User: What surface does this nanobody cover on its target, a HigB family toxin from a type II toxin-antitoxin system of Pseudomonadota?

Target sequence: MRLIGLGVLHEFCLKHAECKSWIECWISDVKASTWSSLNDLKLRYPSASILPDNIVIFNVKGNGYRLVVQVAIRAQTIAVTWAGTHAEYSRRKF

Starting nanobody: QVQLVETGGGSVQAGDSLTLSCAASERLSGITAMGWYRQVPGKEREPVAALGTSSNPPNYADSVEGRFTISRDNAKNTMYLRMSSLKPEDTAVYYCAAIRSISVVSMELYWGQGTQVTVSS

Structure prediction before any mutation:
């Protein structure tokens, strides 16, 4: 899958250096993957939440952080839109 | 290799303003995020402010929001932290930090040496 919005991840890892390794592994997984559906993505990441409009929310380092993306399966592209703590996520409306 | 050098630390009185600078030793190509941490003796470093290359606004810790402003001058390879309305609890060693993209997957985290800020009542 093609990734866009890496700058969001870099800002997040600057603020939360403890998440760096998890994010690097996630980037590697996404770039190596050719998911044909959101179900394929959910199979790899069972704790991910799938919302309307192809929005997917990943749990980063267990339940401490959230990563929000938009997935375009036909384009084989994932756009990172936001990352932050669980508390920050709970205050946002998606 | 990128080296970060902080300047502008010092001793001031409560209510004063101070501006910290963080200069990179080379052009900031590949630097995708920069920010400030601070550390009080006996505690872990905590993030203070961050600025990236995204269109998102700068991010601030709750304890400094409204008082501190982070900015970047790419022509000078320099980042600034303008600290206003300083309080004794802002006393800490302030560290500049940066993320450099090494590859499409890997990133490196760089730290500056730190600069002392002391705020007296």
């Amino acid at each position: 899958m093609r990734l866009i919005g890496l700058g969001v991840l870099h800002e997040f890892c600057l603020k939360h250096a403890e998440c760096k390794s998890w994010i690097e592994c996630w980037i590697s997984d996404v770039k190596a993957s050719t998911w044909s559906s959101l179900n394929d993505l959910k199979l790899r990441y069972p704790s991910a939440s799938i919302l309307p409009d192809n929005i997917v929310i990943f749990n980063v380092k267990g339940n401490g952080y959230r990563l929000v993306v938009q997935v375009a399966i036909r384009a084989q592209t994932i756009a990172v839109t936001w990352a932050g703590t669980h508390a920050e996520y709970s205050r946002r409306k998606f | 290799q990128v080296q970060l050098v902080e300047t502008g630390g010092g001793s001031v009185q409560a209510g004063d303003s101070l501006t910290l600078s963080c200069a990179a030793s080379e052009r900031l190509s590949g630097i995708t995020a920069m920010g400030w941490y601070r550390q009080v003796p006996g505690k872990e470093r905590e993030p203070v402010a961050a600025l990236g290359t995204s269109s998102n606004p700068p991010n601030y810790a709750d304890s400094v929001e409204g008082r501190f402003t982070i900015s970047r001058d790419n022509a000078k390879n320099t980042m600034y932290l303008r600290m206003s309305s300083l309080k004794p609890e802002d006393t800490a060693v302030y560290y500049c930090a940066a993320i450099r993209s090494i590859s499409v997957v890997s990133m490196e985290l760089y730290w500056g040496q730190g600069t002392q800020v002391t705020v007296s009542s």

Reply: It covers a mostly helical patch near the toxin's N-terminus. The binder's CDR3 lies against target His10, Cys13 and Leu14 and along the helix running from Lys20 to Lys31. CDR1 meets His10 and Leu14, CDR2 meets Lys15, and framework Tyr37 hydrogen bonds to the backbone of Leu14 and Lys15. Numbering is sequential along each chain, with no antibody scheme.

All structures and outcomes here are computed predictions, and none has been confirmed by experiment. Each step is compared with the baseline, the best design up to that point.

User: What does Ser106→Arg in the binder's CDR3 do?

Reply: Predicted binding is stronger, so Arg106 enters the baseline. Like the serine, it only grazes target Glu24, while binder Tyr37 gains contact with target Leu14. A positive charge near Glu24 may help, but no salt bridge appears, so the cause is uncertain.

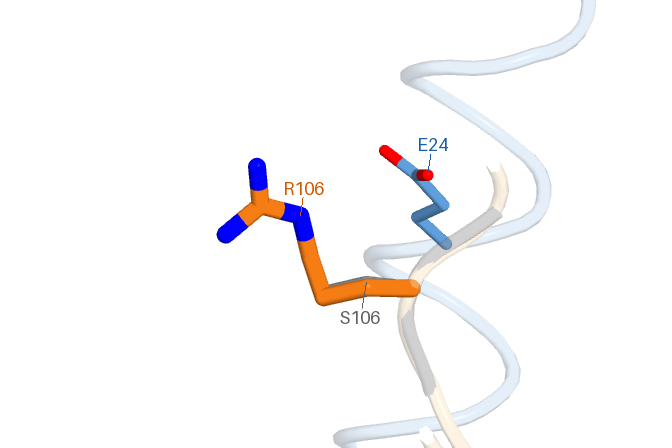
Ser106→Arg beside target Glu24, with the old side chain in gray, the new one in orange and target residues in blue. These views use one predicted model apiece and draw its polar contacts as dashes; a bond that most other predictions lack is treated as absent in the text.

User: And Thr32→Glu in CDR1?

Reply: The design ranks about the same, and the baseline keeps threonine. Glutamate still rests against target His10 but loses threonine's hydrogen bond to it, which suggests that this bond contributes little.

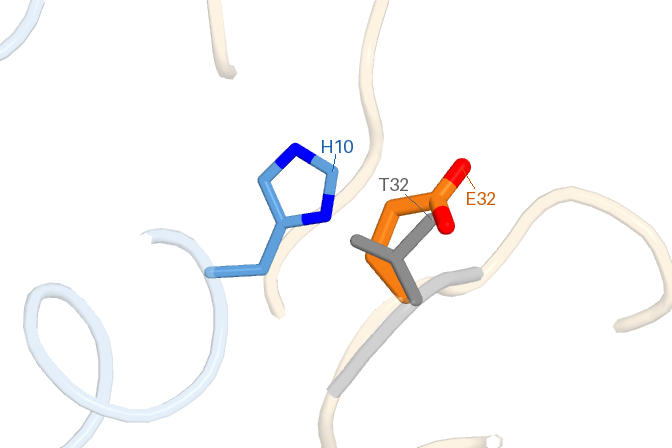
Thr32→Glu with target His10.

User: What about Ile99→Val/Ser101→Pro/Val104→Tyr, all in CDR3?

Reply: The modelled interface improves, and all three edits are carried forward. Val99 keeps isoleucine's contacts with target His10 and Leu14, and Pro101 sits against His10, which serine only brushed. Where Val104 met just Lys31, tyrosine also lies against target Leu6 and Ile27 and hydrogen bonds to the backbone of Leu3. Its ring suits these nonpolar neighbours, and its hydroxyl can reach a polar partner beyond them.

Elsewhere, binder Leu109 gains contact with target Ala17 and Lys20, and binder Met107 loses its packing against Glu24. Since the edits arrive together, none can take sole credit.

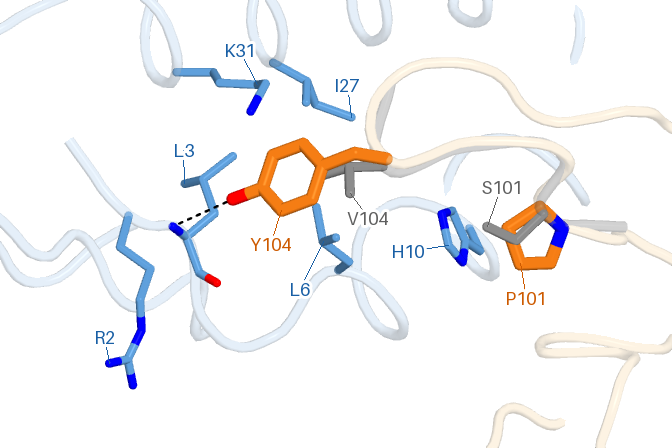
Val104→Tyr and Ser101→Pro with target Leu3, Leu6, His10, Ile27 and Lys31.

User: How does Met107→Ile in CDR3 fare?

Reply: It is predicted to bind far worse, so methionine stays. The contacts do not explain this. Isoleucine still touches target His10, Cys13 and Lys20, keeps the backbone hydrogen bonds to Lys20 and Glu24, and adds packing against Glu24. Binder Leu109 even gains target Leu14. Possibly a side chain that branches next to the backbone fits less comfortably than slender, flexible methionine.

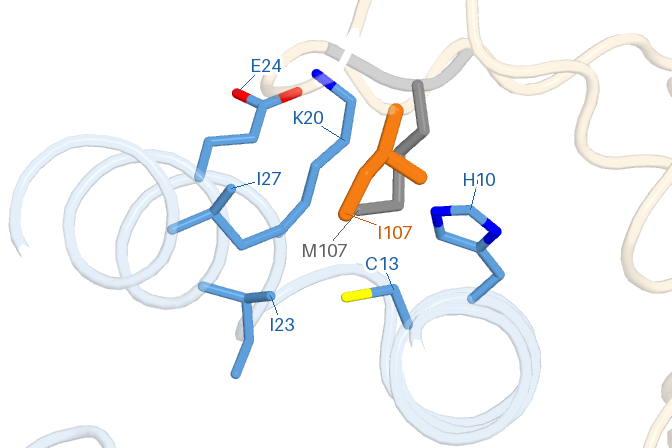
Met107→Ile among target His10, Cys13, Lys20 and Glu24.

User: What happens with Thr32→Glu/Pro57→Arg/Met107→Ile?

Reply: Predicted binding is weaker, and the baseline stands. Glu32 again lacks the hydrogen bond to target His10, and position 57 in CDR2 makes no lasting contact as either residue. Ile107 keeps its backbone bonds but gives up packing against Cys13 and Lys20 while gaining Glu24. Binder Ala33 also loses His10. Given its result alone, Ile107 is the likeliest cause.

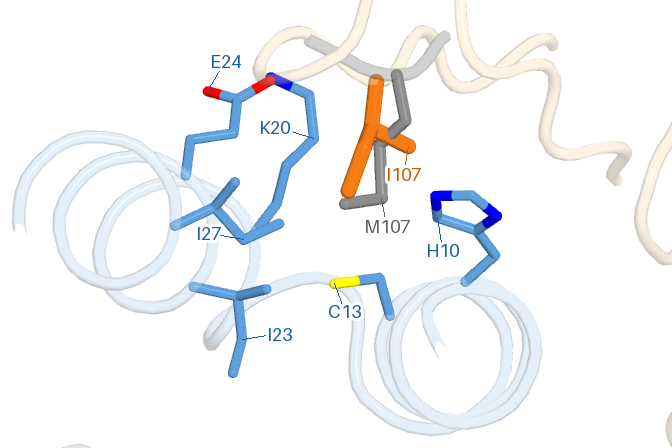
Met107→Ile, one of this step's edits, with target His10, Cys13, Lys20 and Glu24.

User: What does Tyr104→Trp in CDR3 give?

Reply: The modelled interface deteriorates sharply, and tyrosine is retained. Tryptophan touches only target Lys31, losing Leu6, Ile27 and the hydrogen bond to Leu3's backbone. It has no hydroxyl, and its wider ring system probably cannot settle where tyrosine does.

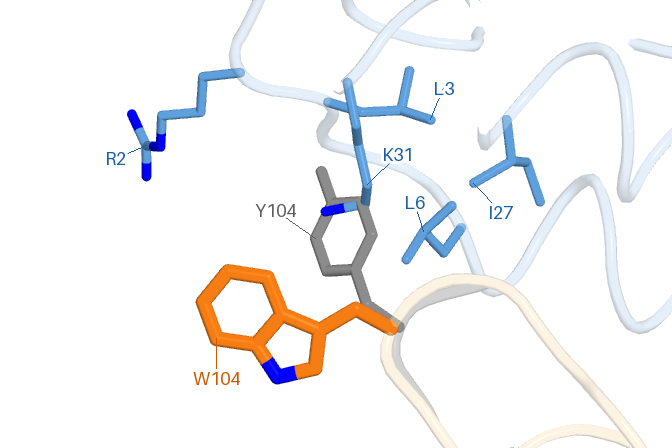
Tyr104→Trp with target Leu3, Leu6, Ile27 and Lys31.

User: And Gly35→Gln in CDR1?

Reply: That ranks far worse and is dropped. Glycine lies at the edge of contact with target Leu14. With glutamine, the prediction cannot place the binder reliably, so there are no new contacts to read. A long polar side chain may crowd the space that Leu14 occupies.

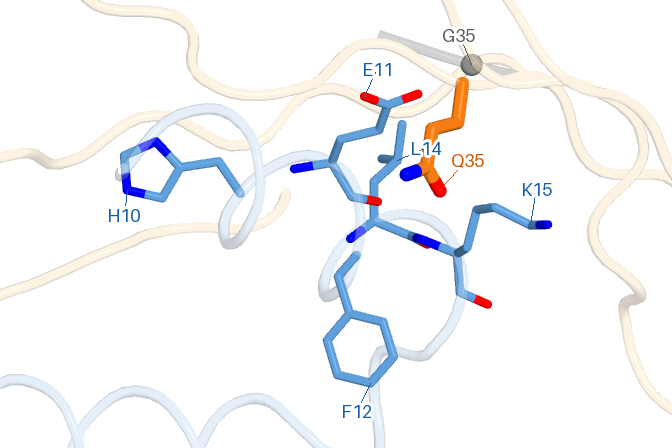
Gly35→Gln, overlaid on the baseline's pose, with target His10, Glu11, Leu14 and Lys15.

User: How about Gly35→Thr?

Reply: It is predicted to diminish binding greatly, so glycine remains. The binder's placement is again uncertain. Threonine is smaller than glutamine, which suggests there is little room beside target Leu14, or that the binder depends on glycine's backbone freedom.

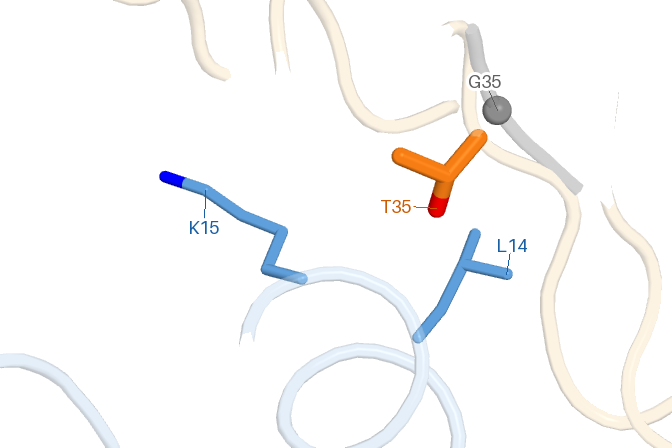
Gly35→Thr, overlaid on the baseline's pose, with target Leu14 and Lys15.

User: What comes of Ala97→Val at the start of CDR3?

Reply: This edit is predicted to boost binding, and Val97 joins the baseline. Alanine scarcely reaches target Leu14, whereas valine presses against it, plausibly burying more of that hydrophobic side chain. Binder Ala33 loses contact with target His10, and Tyr37 loses its packing against Lys15. Binder Arg106 also no longer sits close to target Lys20, which may relieve repulsion between like charges.

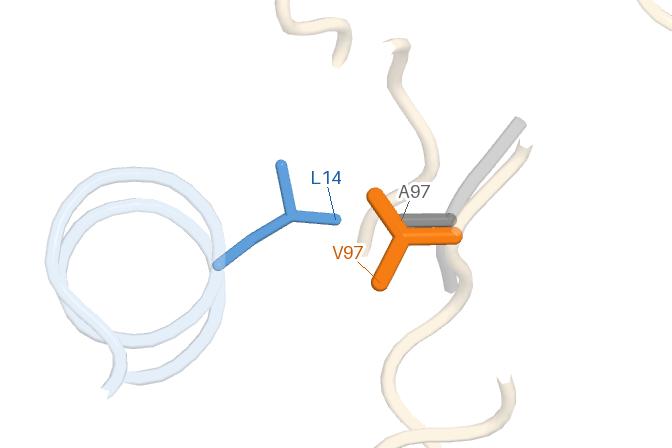
Ala97→Val with target Leu14.

User: What about Gly35→Ser/Asn59→Leu/Val97→Thr, spread over the three CDRs?

Reply: The combination is predicted to bind far worse and is set aside. In the baseline, Gly35 and Val97 lie by target Leu14 and Asn59 rests against Lys15, but the variant has no dependable placement. It brings hydroxyls toward a hydrophobic residue and removes a polar neighbour from a lysine. Any of these could hurt, and their effects cannot be separated.

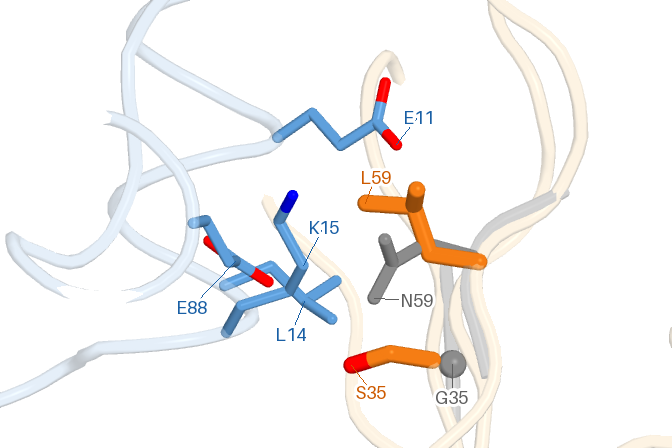
Asn59→Leu and Gly35→Ser, overlaid on the baseline's pose, with target Glu11, Leu14, Lys15 and Glu88.

User: And Tyr104→Leu?

Reply: Predicted binding is much weaker, so Tyr104 stays. Leucine only skims target Leu6, Ile27 and Lys31, and its side chain cannot hydrogen bond to Leu3. Together with the tryptophan result, this suggests that hydrophobicity is not enough: the site seems to need tyrosine's shape, reach and hydroxyl.

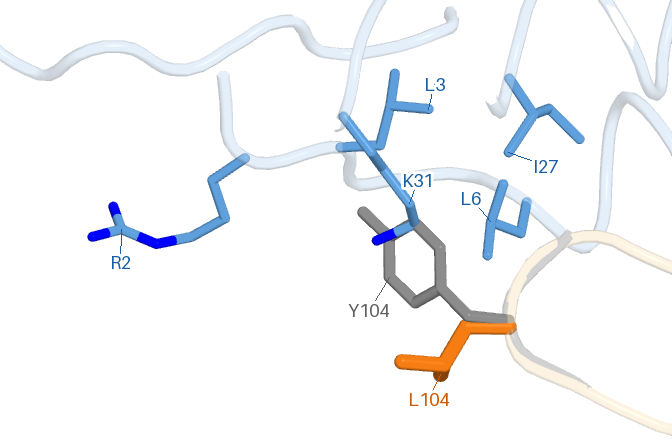
Tyr104→Leu with target Leu3, Leu6, Ile27 and Lys31.

User: How does Val97→Met compare?

Reply: It ranks worse, and valine is kept. Both residues touch target Leu14, so the contacts alone do not account for the difference. One reading is that alanine underfills the space, methionine is too long or mobile, and compact valine fits.

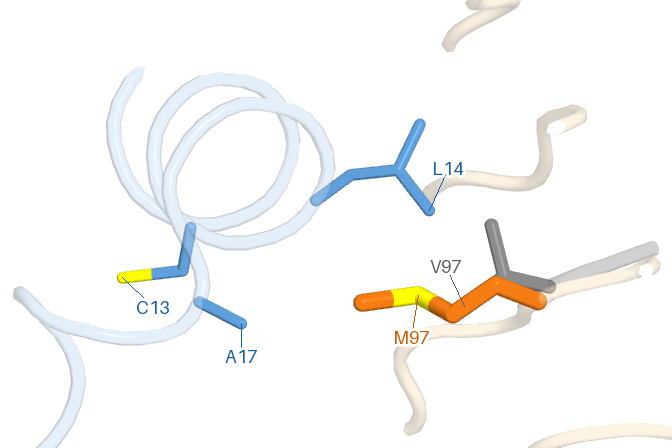
Val97→Met with target Cys13, Leu14 and Ala17.

User: What does Ser55→Thr in CDR2 do?

Reply: Predicted binding is essentially unchanged, as is the baseline. Neither residue makes a consistent contact with the target, so the extra methyl group probably has nothing to engage.

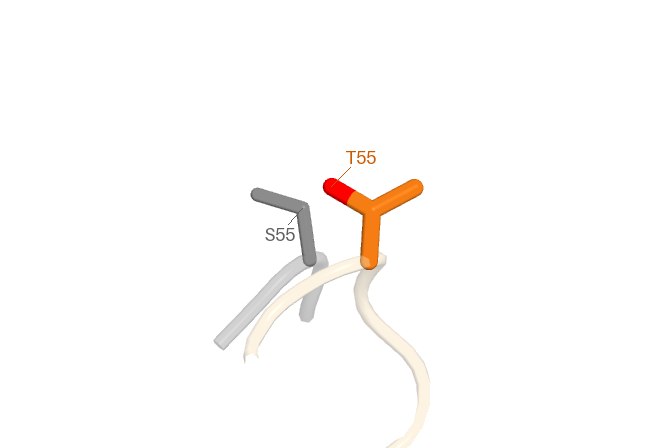
Ser55→Thr, with no target residue close enough to be drawn.

User: What does Gly35→Gln do now that the baseline has Val97?

Reply: The design again ranks far worse, and glycine stays. As before, no trustworthy arrangement of the complex emerges. The apparent lack of room near target Leu14 holds with either alanine or valine at binder position 97.

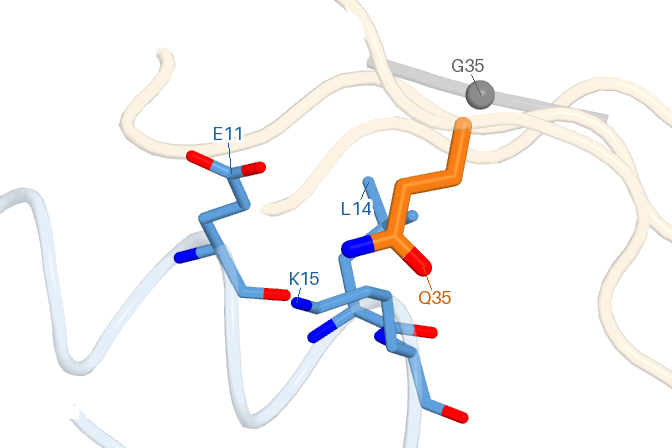
Gly35→Gln, overlaid on the baseline's pose, with target Glu11, Leu14 and Lys15.

User: And Thr32→Glu/Pro57→Arg/Met107→Ile on this baseline?

Reply: The modelled interface deteriorates severely, so none of these is adopted. Glu32 loses the hydrogen bond to target His10, and Arg57 comes only into glancing contact with Glu11. Ile107 again trades packing against Cys13 and Lys20 for Glu24. Its backbone bonds survive, but they are evidently not enough to sustain the ranking.

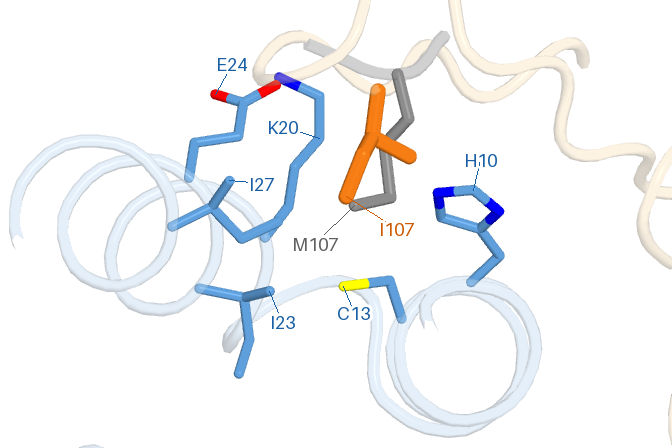
Met107→Ile, from this combination, with target His10, Cys13, Lys20 and Glu24.

User: What about Met107→Ile alone on the same baseline?

Reply: It is predicted to bind worse, though by less than when tried alone before, and methionine is kept. Isoleucine retains target His10, Cys13 and the backbone bonds, but its packing shifts from Lys20 to Glu24. Binder Leu109 also loses Lys20, while Ala33 regains His10. The lost contacts vary among the isoleucine variants, so a poorer overall fit is a likelier explanation than any one of them.

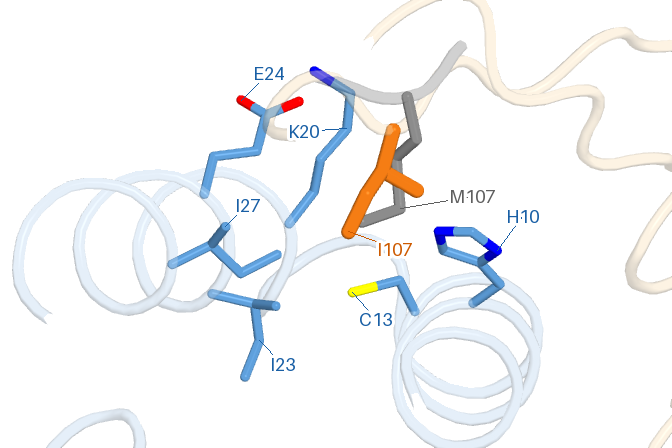
Met107→Ile with target His10, Cys13, Lys20 and Glu24.

User: How does Gly52→Val/Pro57→Arg/Met107→Ile turn out?

Reply: Predicted binding is far weaker, leaving the baseline as it is. Val52 in CDR2 leans on target Glu11, which glycine hardly reached, but a nonpolar side chain offers a carboxylate little. Arg57 finds no stable partner. Ile107 keeps its backbone bonds yet packs only against His10. Isoleucine probably contributes to the drop, and the effect of Val52 is not isolated.

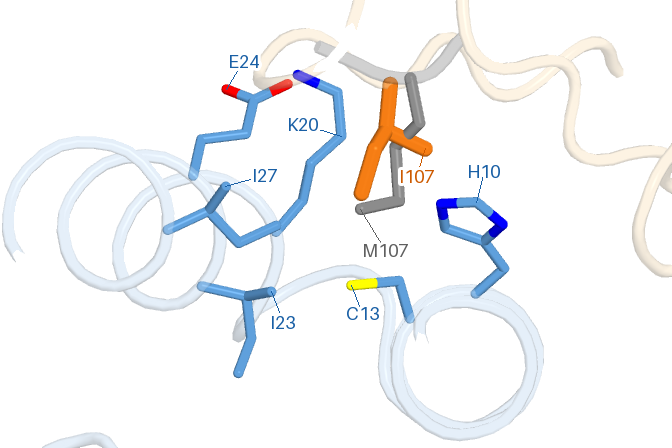
Met107→Ile, one of the edits in this variant, with target His10, Cys13, Lys20 and Glu24.

User: And Thr32→Ser in CDR1?

Reply: The ranking holds about level, and threonine stays. Serine preserves both the contact and the hydrogen bond with target His10, so threonine's methyl group seems dispensable. Nearby, packing against target Lys15 passes from binder Asn59 to Tyr37.

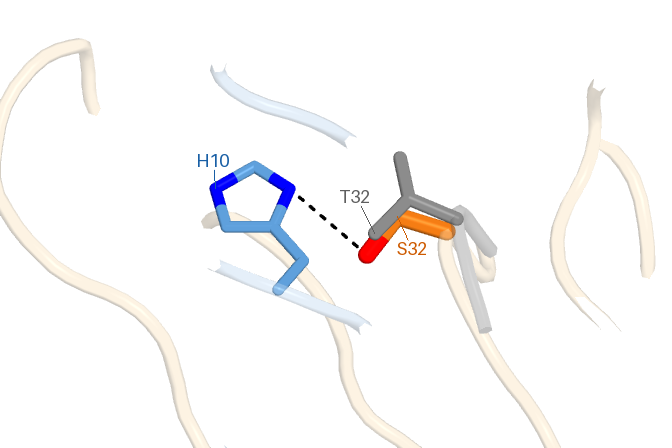
Thr32→Ser with target His10.

User: Which design is best overall?

Reply: The one carrying Ala97→Val/Ile99→Val/Ser101→Pro/Val104→Tyr/Ser106→Arg, all in CDR3. It is predicted to bind far better than the start, and its interface is modelled with confidence.

Final nanobody: QVQLVETGGGSVQAGDSLTLSCAASERLSGITAMGWYRQVPGKEREPVAALGTSSNPPNYADSVEGRFTISRDNAKNTMYLRMSSLKPEDTAVYYCVAVRPISYVRMELYWGQGTQVTVSS

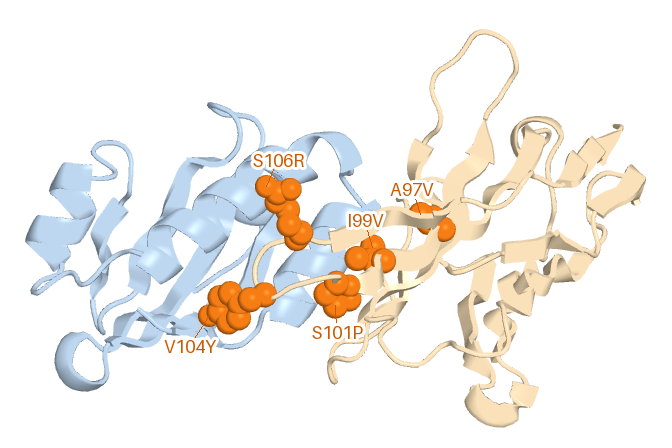
The whole final complex, with the target in pale blue, the binder in pale orange and side chains that differ from the start as orange spheres.

User: So what does this target want from a binder?

Reply: The predictions favor a snug, mostly nonpolar fit around target His10 and Leu14. Binder Ala33, Val97, Val99 and Pro101 supply it, with Tyr37 hydrogen bonding to the backbone of Leu14 and Lys15. Position 97 does best with compact valine, and position 35 with glycine.

Further along CDR3, they favor tyrosine at 104, lying against target Leu6, Ile27 and Lys31 and bonding to Leu3's backbone. They also favor flexible methionine at 107, against His10, Cys13 and Lys20, with its backbone bonded to Lys20 and Glu24. Binder Val105 and Leu109 extend this contact, and arginine is preferred to serine at 106 for less clear reasons.

Positions 32 and 55 tolerate the edits tried without gaining from them. The predictions argue against adding a side chain at 35, lengthening 97 to methionine, putting isoleucine at 107, or replacing Tyr104 with leucine or tryptophan.